The binder covers a surface made of helix ends, short loops and the C-terminal tail of its target, a STAS domain-containing protein from Streptomycetaceae. This surface mixes charged side chains, exposed backbone and nonpolar patches. The binder is a nanobody (VHH) of 123 residues, numbered sequentially rather than by an antibody scheme. The structures and the effects on binding are all computational predictions, and none has been measured by experiment.

Target sequence: MPAPGLKTDTVRVGDALVCVLSGDLHTGTKAIGERALSEALEQGPELLAVDLDAVELFTADGLNLLLALRDTARAREVPLVLVSPSAAVRRVLEVTGAAEAFTVSSTVAQATARLGK

Starting binder: EVQLLESGGGEVQPGGSLRLSCAASGFTVSSSSMSWYRQAPGKQREWVSVINSDGRTNYAESVKGRFTISRDNAKNTLYLQMSSLRAEDTAVYYCVRIVLDDGPPDYRSRRYWGQGTLVTVKP

Predicted structure:
């Protein structure tokens, strides 16, 4: 019964990068998430999507990671979209009032359709 | 018509320096977000640096402290000053104009690319 970690997988969809996070995002796994998201941003995509559908545990440190990512993405001129945040993620966003800080899409296809308005 | 024309690439020894230039026409560099990207042979294209329209800069970790992005508004030209060059810096370097819809939280981006200039770092 080792504690579940965080798994990350980054895939390219057209001109966008999609970083899929699965498992637990908290103080102990934050560095794994930070590395994956930072590496995705270093590629300079036209859009970075973070798929949070499979995030089972999400804490204030997880939120702080997403907020720091938003600030860095803005500084680098990369739009950021959260895709299908799980109930755990949505709960933290609602309780903290941080939901308004992010653009949210229900699917990767919807997120990537936002290119070129 | 928007044009981006890079120059200044060439061969350089490790530890050397090089300045890349990007002459822009059809838009004003100082009112745009401008960026450098690079692509090494057989690798995916990667972001190097950006200068926002308000003059703020940001760098990839791999080049921070060694590269400096700047612009000359009178010449409508973007620069990348590269120093302490390493073999892994060998790539085609692209000047890029970034156009954003400035409507948070849902904004979009488009990147317009120059033709590229080759930088080769050789022993």
């Amino acid at each position: 019964m080792p504690a579940p970690g965080l798994k990350t997988d980054t895939v390219r969809v057209g001109d966008a990068l999609v970083c899929v996070l699965s498992g637990d995002l908290h103080t102990g796994t934050k560095a794994i998430g930070e590395r994956a998201l930072s590496e995705a941003l270093e590629q300079g995509p036209e859009l970075l999507a973070v798929d949070l559908d499979a995030v089972e545990l999400f804490t204030a440190d997880g939120l702080n990671l997403l907020l720091a990512l938003r600030d860095t993405a803005r500084a680098r001129e990369v739009p950021l979209v959260l895709v299908s945040p799980s109930a755990a993620v949505r709960r933290v966003l609602e309780v903290t009032g941080a939901a308004e800080a992010f653009t949210v899409s229900s699917t990767v296809a919807q997120a990537t359709a936002r290119l070129g308005k | 018509e928007v044009q981006l024309l890079e120059s200044g690439g060439g061969e350089v020894q490790p530890g050397g320096s090089l300045r890349l230039s990007c002459a822009a026409s059809g838009f004003t560099v100082s009112s745009s977000s401008m960026s450098w990207y690079r692509q090494a042979p057989g690798k995916q294209r990667e972001w190097v640096s950006v200068i926002n329209s308000d003059g703020r800069t940001n760098y990839a970790e791999s080049v921070k402290g060694r590269f400096t992005i700047s612009r000359d508004n009178a010449k409508n030209t973007l620069y990348l000053q590269m120093s302490s060059l390493r073999a892994e810096d060998t790539a085609v370097y692209y000047c890029v104009r970034i156009v954003l819809d400035d409507g948070p939280p849902d904004y979009r981006s488009r990147r317009y690319w120059g033709q590229g200039t080759l930088v080769t770092v050789k022993p």

At the start, binder residues Ser33, Ile98 and Leu100 gather around target Glu77, while the framework meets target Glu42, Gly44 and Arg76. The binder's CDR3 loop runs across target Glu46, Pro79 and Arg114. Each mutant is made from the running best and compared with it, beginning with this design.

If p.Arg108Tyr + p.Arg110Asn is made, binding is likely to be far poorer. In CDR3, Arg108 hydrogen-bonds to the backbone of target Arg114 and lies along the tail, while Arg110 only grazes target Glu46 and Gly116. The mutant loses two positive charges, but it cannot be placed reliably on the target, and neither change can be singled out.

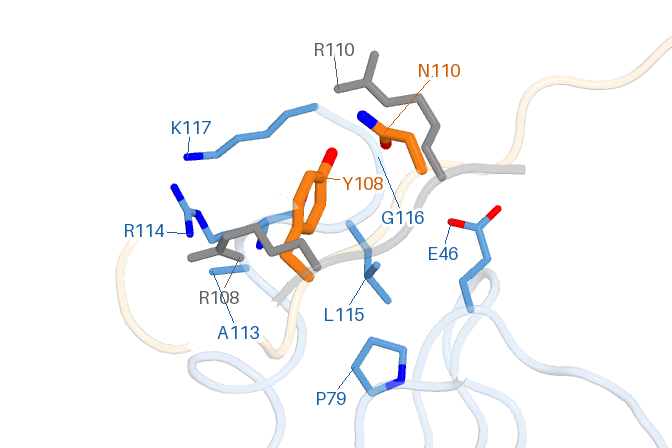
The p.Arg108Tyr + p.Arg110Asn changes, with old side chains in gray, new ones in orange and target residues, including Glu46, Arg114 and Gly116, in blue. Dashes in these pictures mark polar contacts in a single prediction; only those that persist from model to model count as bonds in the text.

The pair p.Ile98Leu + p.Arg108Thr is expected to lower affinity sharply. It alters two CDR3 contacts at once, Ile98 against target Glu77 and Arg108 against the tail. Leucine branches differently and threonine has less reach, but no dependable model shows which matters.

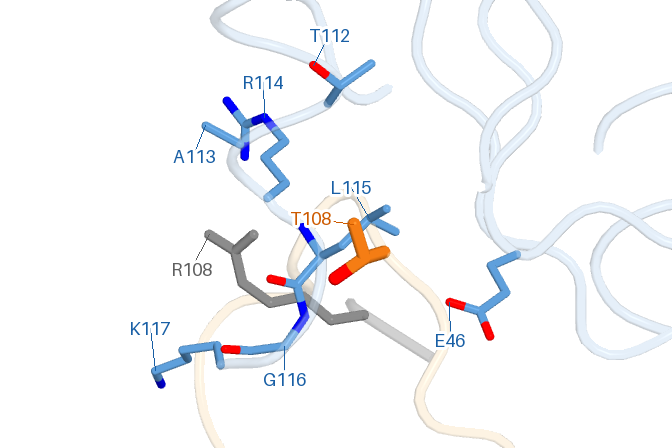
The p.Arg108Thr change, laid onto the earlier pose, with target Arg114, Leu115 and Gly116.

Swapping in p.Ser33Asp + p.Ser109Thr is predicted to leave a much weaker binder. Ser33 in CDR1 hydrogen-bonds to target Glu77, and Ser109 in CDR3 bonds to the backbone of target Glu46. Aspartate might repel Glu77, or threonine's extra methyl might crowd the backbone contact. The mutant's pose is too uncertain to decide.

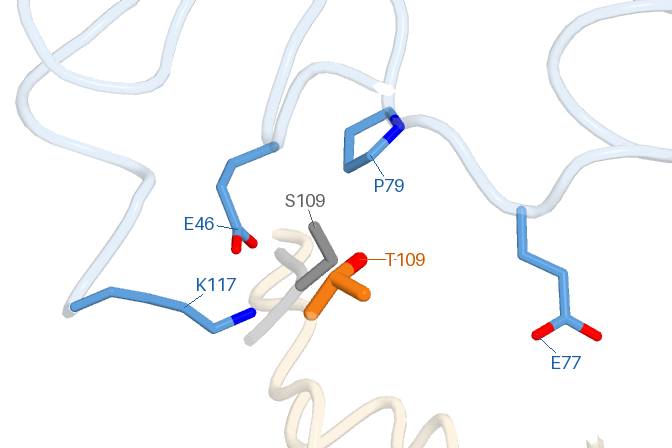
The p.Ser109Thr change with target Glu46, Glu77 and Pro79.

The p.Pro104Ile variant is modeled to bind less tightly than the running best. Pro104 in CDR3 has no steady contact with the target, and the mutant has no trustworthy pose, so contacts do not explain the loss.

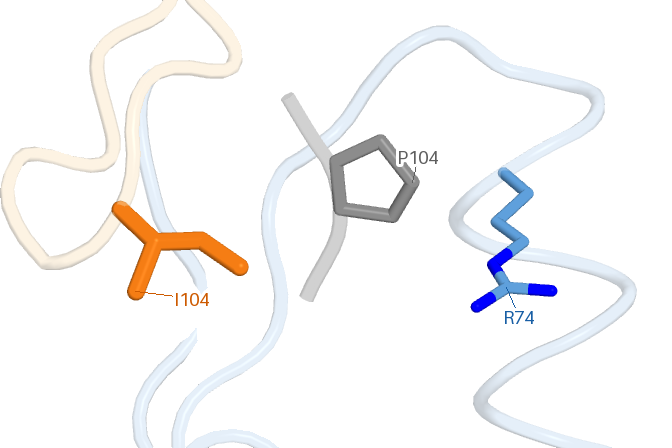
The p.Pro104Ile change, laid onto the earlier pose, with target Arg74.

If p.Arg111Tyr is made, binding is likely to be much poorer. Arg111 in CDR3 rests on target Glu46, bonds to it through its own backbone, and donates a side-chain hydrogen bond to the backbone of target Glu77. Tyrosine's placement is unresolved, but a neutral ring probably suits these acidic surroundings less well.

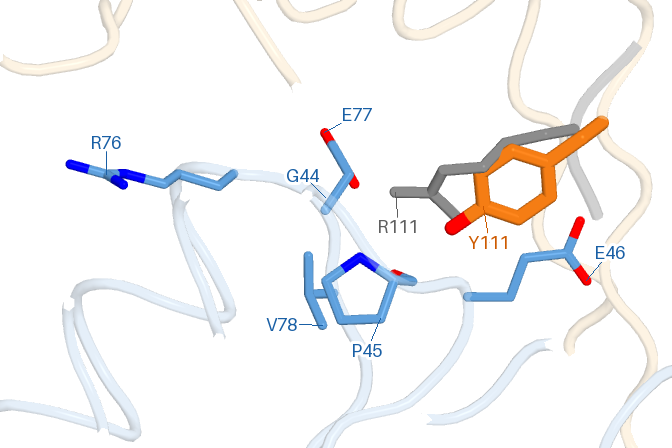
The p.Arg111Tyr change, laid onto the earlier pose, with target Glu46 and Glu77.

The change p.Asn52Val is expected to leave affinity about intact. Asn52 in CDR2 only brushes target Ala75 and Glu77. Valine settles against Glu77, while binder Arg108 loses its packing with target Leu115. The trade brings no clear benefit, so asparagine stays.

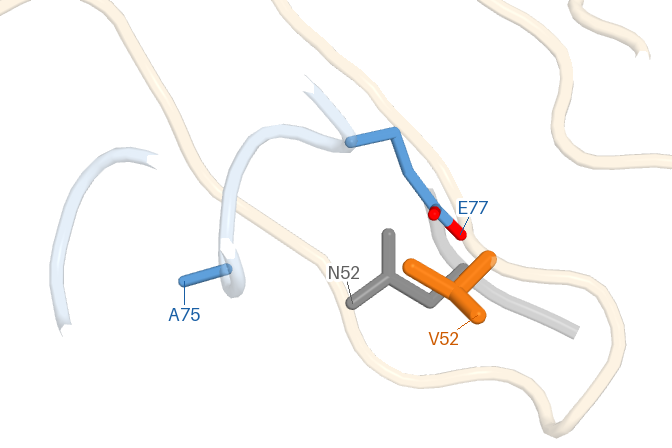
The p.Asn52Val change with target Ala75 and Glu77.

Swapping in p.Ile98Val is predicted to give a far weaker binder. Valine is just one carbon smaller than the isoleucine lying against target Glu77, yet the mutant finds no convincing pose. A close fit seems to matter here, which could also account for the earlier result with Leu98.

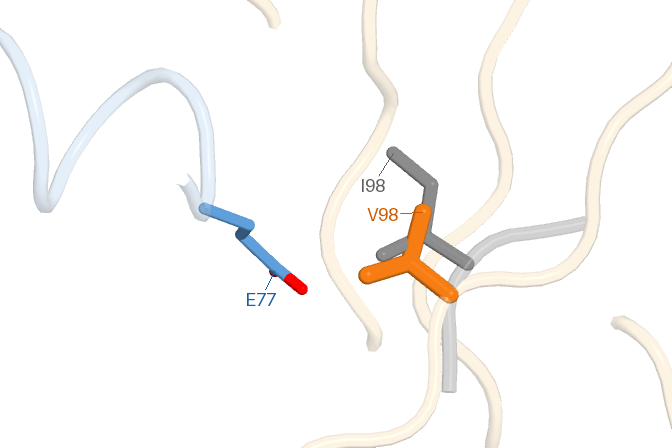
The p.Ile98Val change with target Glu77.

The p.Arg111His variant is computed to bind far less tightly than the running best. Its contacts are uncertain, but histidine is shorter than arginine and mostly neutral, so it probably cannot span target Glu46 and the backbone of Glu77.

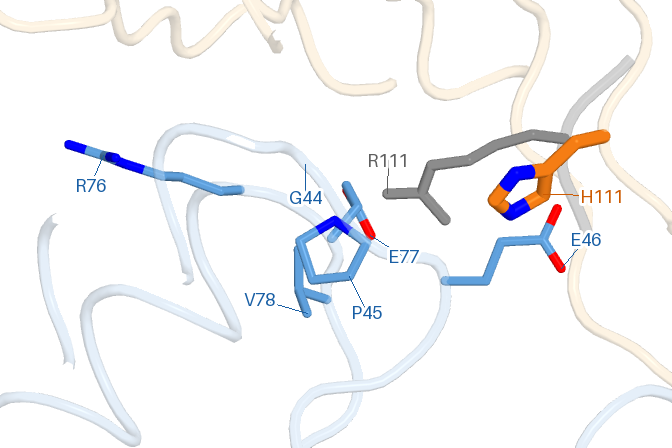
The p.Arg111His change, laid onto the earlier pose, with target Pro45, Glu46 and Glu77.

If p.Arg111Trp is made, binding is likely to be far poorer. Tryptophan offers a broad surface and a hydrogen-bond donor, yet yields no reliable complex. Three different rings now give the same result, suggesting that arginine's charge and flexible reach matter more than bulk.

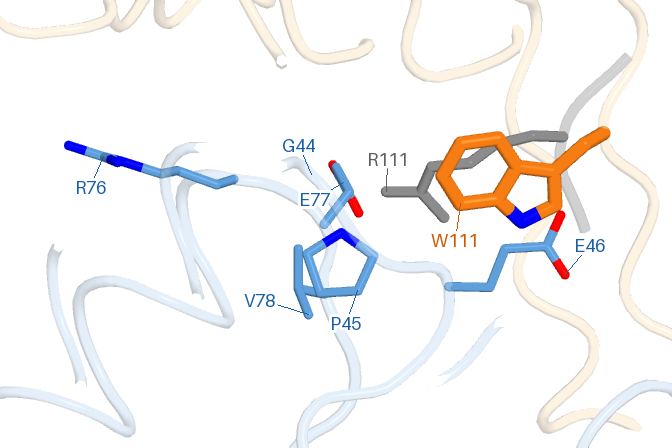
The p.Arg111Trp change, laid onto the earlier pose, with target Gly44, Glu46 and Glu77.

The pair p.Val50Tyr + p.Tyr107Met is expected to lower affinity greatly. Val50 in CDR2 sits just within reach of target Ala75, Arg76 and Glu77, and Tyr107 in CDR3 leans on target Pro79. A ring at position 50 could crowd the interface, or losing one at 107 could cost packing. The mutant's placement is too doubtful to tell.

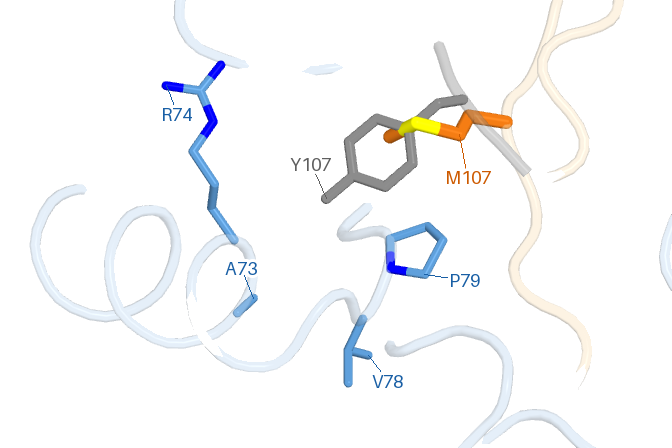
The p.Tyr107Met change of the double mutant, with target Val78 and Pro79.

Swapping in p.Tyr107Met alone is predicted to leave about as good a binder. Methionine only skims target Leu47 and Pro79, while binder Arg111 gains a hydrogen bond to the backbone of target Gly44. The ring at 107 thus appears dispensable, which points to Tyr50 as the trouble in the preceding pair. The starting design remains the running best.

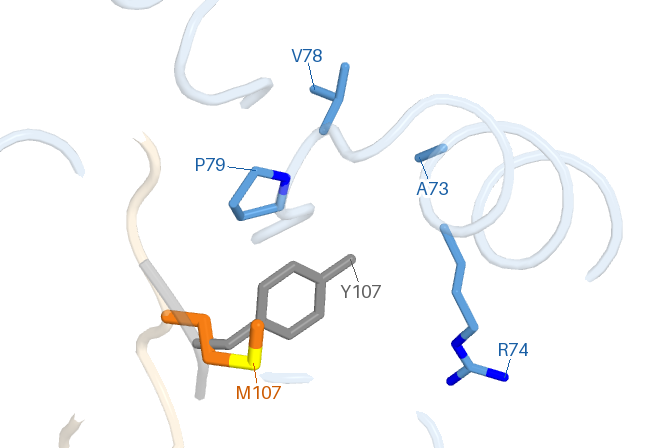
The p.Tyr107Met change alone, with target Arg74, Val78 and Pro79.

The p.Asp106Tyr variant is modeled to bind more tightly than the running best. Asp106 in CDR3 forms a salt bridge with target Arg114. Tyrosine gives this up and lies against Val81 and Thr103 on the target's strands, while binder Arg108 loses its packing with target Leu115. Covering nonpolar surface plausibly repays more than a salt bridge that must compete with water. This mutant becomes the running best.

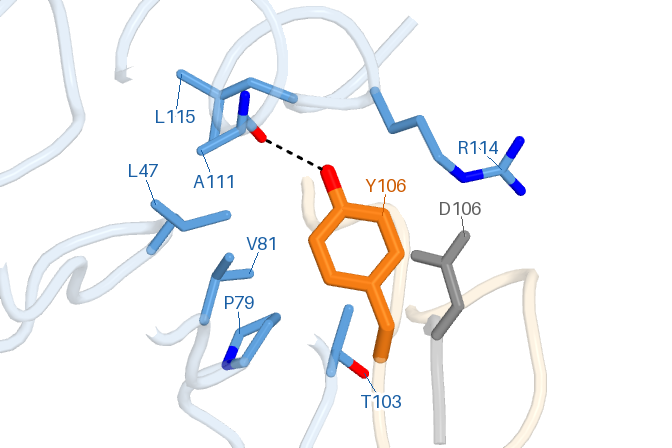
The p.Asp106Tyr change with target Val81, Thr103 and Arg114.

If p.Asn52Arg + p.Arg108Thr is made, binding is likely to be better. Where Asn52 scarcely reaches target Glu77, arginine forms a salt bridge with it and hydrogen-bonds to the backbone of target Arg74 and Ala75. These lie at the end of a helix, where free carbonyls suit a positive donor. In the running best, binder Arg108 sits close to the like charge of target Arg114. Threonine removes that pairing and fits against Arg114 and Leu115.

Other contacts shift too. Binder Gln44 gains hydrogen bonds to target Glu39 and Gln43, while binder Tyr37 and Asn58 lose theirs to target Gly44 and Arg76. Both changes are carried forward, and neither can take the credit alone. That Thr108 is tolerated here adds to the suspicion that Leu98 caused the earlier loss, although the backgrounds differ.

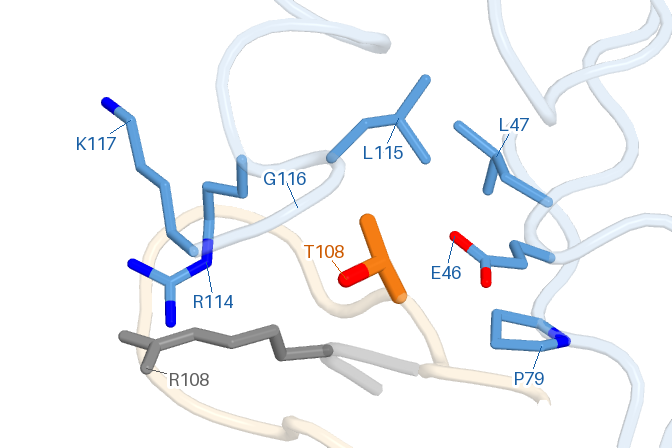
The p.Arg108Thr change with target Arg114, Leu115 and Gly116.

The change p.Tyr107Pro is expected to raise affinity. Proline keeps the contact with target Pro79 and extends it to Val81 and Thr103, and binder Tyr106 also gains packing against Val81 in this comparison. Hydrogen bonds from binder Pro104 and Arg110 to target Arg114 and Lys117 are lost. The compact ring seems to fit this patch more closely than tyrosine or methionine, and may also stiffen the loop. Pro107 is kept.

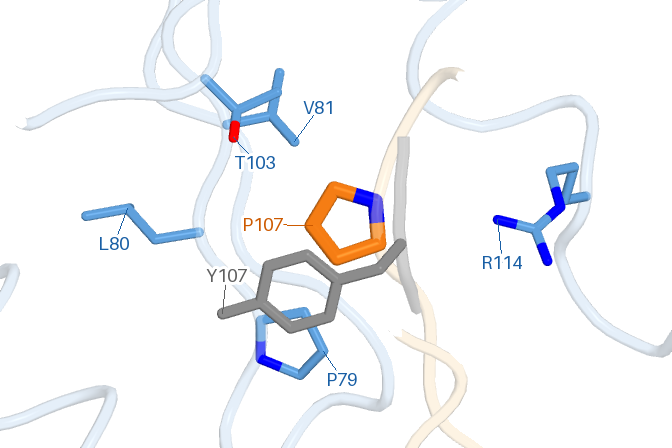
The p.Tyr107Pro change with target Pro79, Val81 and Thr103.

Swapping in p.Pro107Asp is predicted to leave a weaker binder. Proline's packing gives way to glancing contacts with target Leu47, Pro79 and Arg114. Binder Tyr106 and Thr108 also lose their packing with target Val81 and Arg114, respectively. New hydrogen bonds from binder Arg110 and Arg111 to the target backbone apparently do not make up for placing a charge by a largely nonpolar patch. Proline stays.

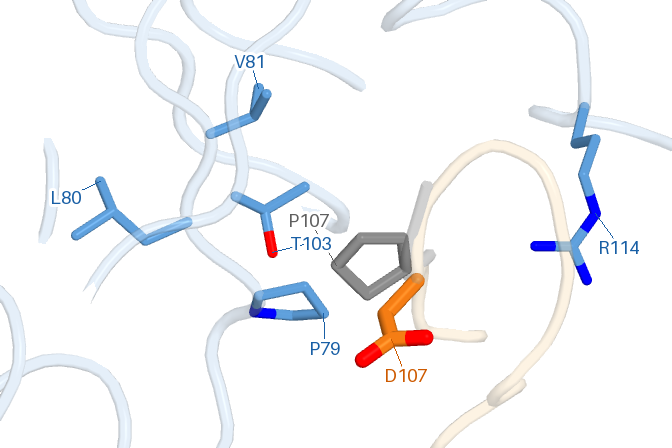
The p.Pro107Asp change with target Pro79, Val81 and Arg114.

The p.Pro104Trp variant is computed to bind about as tightly as the running best. Either side chain only brushes target Arg114. Binder Tyr37 and Trp47 gain packing against target Glu42, while binder Arg52 loses its hold on target Arg74 and Ala75. Proline is evidently not essential in this background, though the contacts do not explain why isoleucine fares worse in the starting one. The change is not kept.

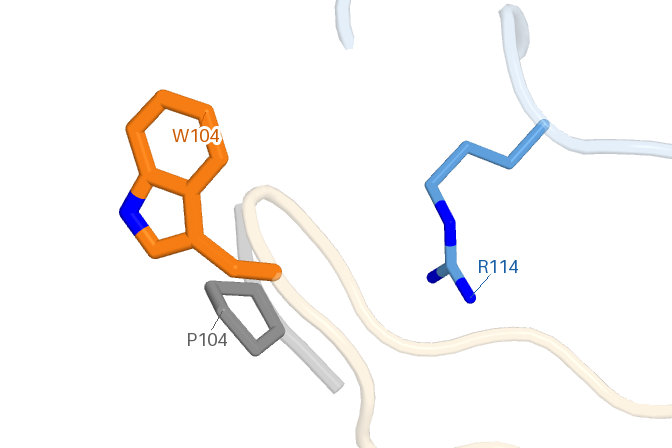
The p.Pro104Trp change with target Arg114.

The best design overall carries p.Asn52Arg + p.Asp106Tyr + p.Tyr107Pro + p.Arg108Thr. It is predicted to bind far better than the start, and its interface is modeled with confidence.

Final binder: EVQLLESGGGEVQPGGSLRLSCAASGFTVSSSSMSWYRQAPGKQREWVSVIRSDGRTNYAESVKGRFTISRDNAKNTLYLQMSSLRAEDTAVYYCVRIVLDDGPPYPTSRRYWGQGTLVTVKP

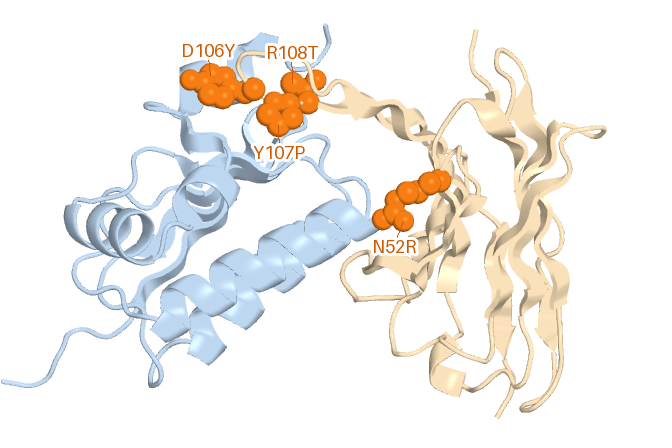
The whole final complex, with the target in pale blue, the binder in pale orange and the side chains that differ from the start as orange spheres.

The predictions favor a binder that surrounds target Glu77 with a small hydrogen-bond donor at position 33, isoleucine at 98 and leucine at 100. They also favor arginine at 52 reaching the same glutamate, together with a neutral threonine at 108 beside target Arg114, although that benefit is seen only as a pair. Along the target loop from Gly44 to Glu46, the models favor keeping the hydrogen bonds of binder Ser109 and Arg111. Over target Pro79, Val81 and Thr103, they prefer ring packing to negative charge, supplied by tyrosine at 106 and proline at 107.

The changes to avoid, on these predictions, are aromatic rings at binder position 111, a smaller side chain at 98, aspartate at 107 and isoleucine at 104. Bulk at 50 is probably unwelcome too, while leucine at 98, aspartate at 33 and threonine at 109 are suspect only from paired changes.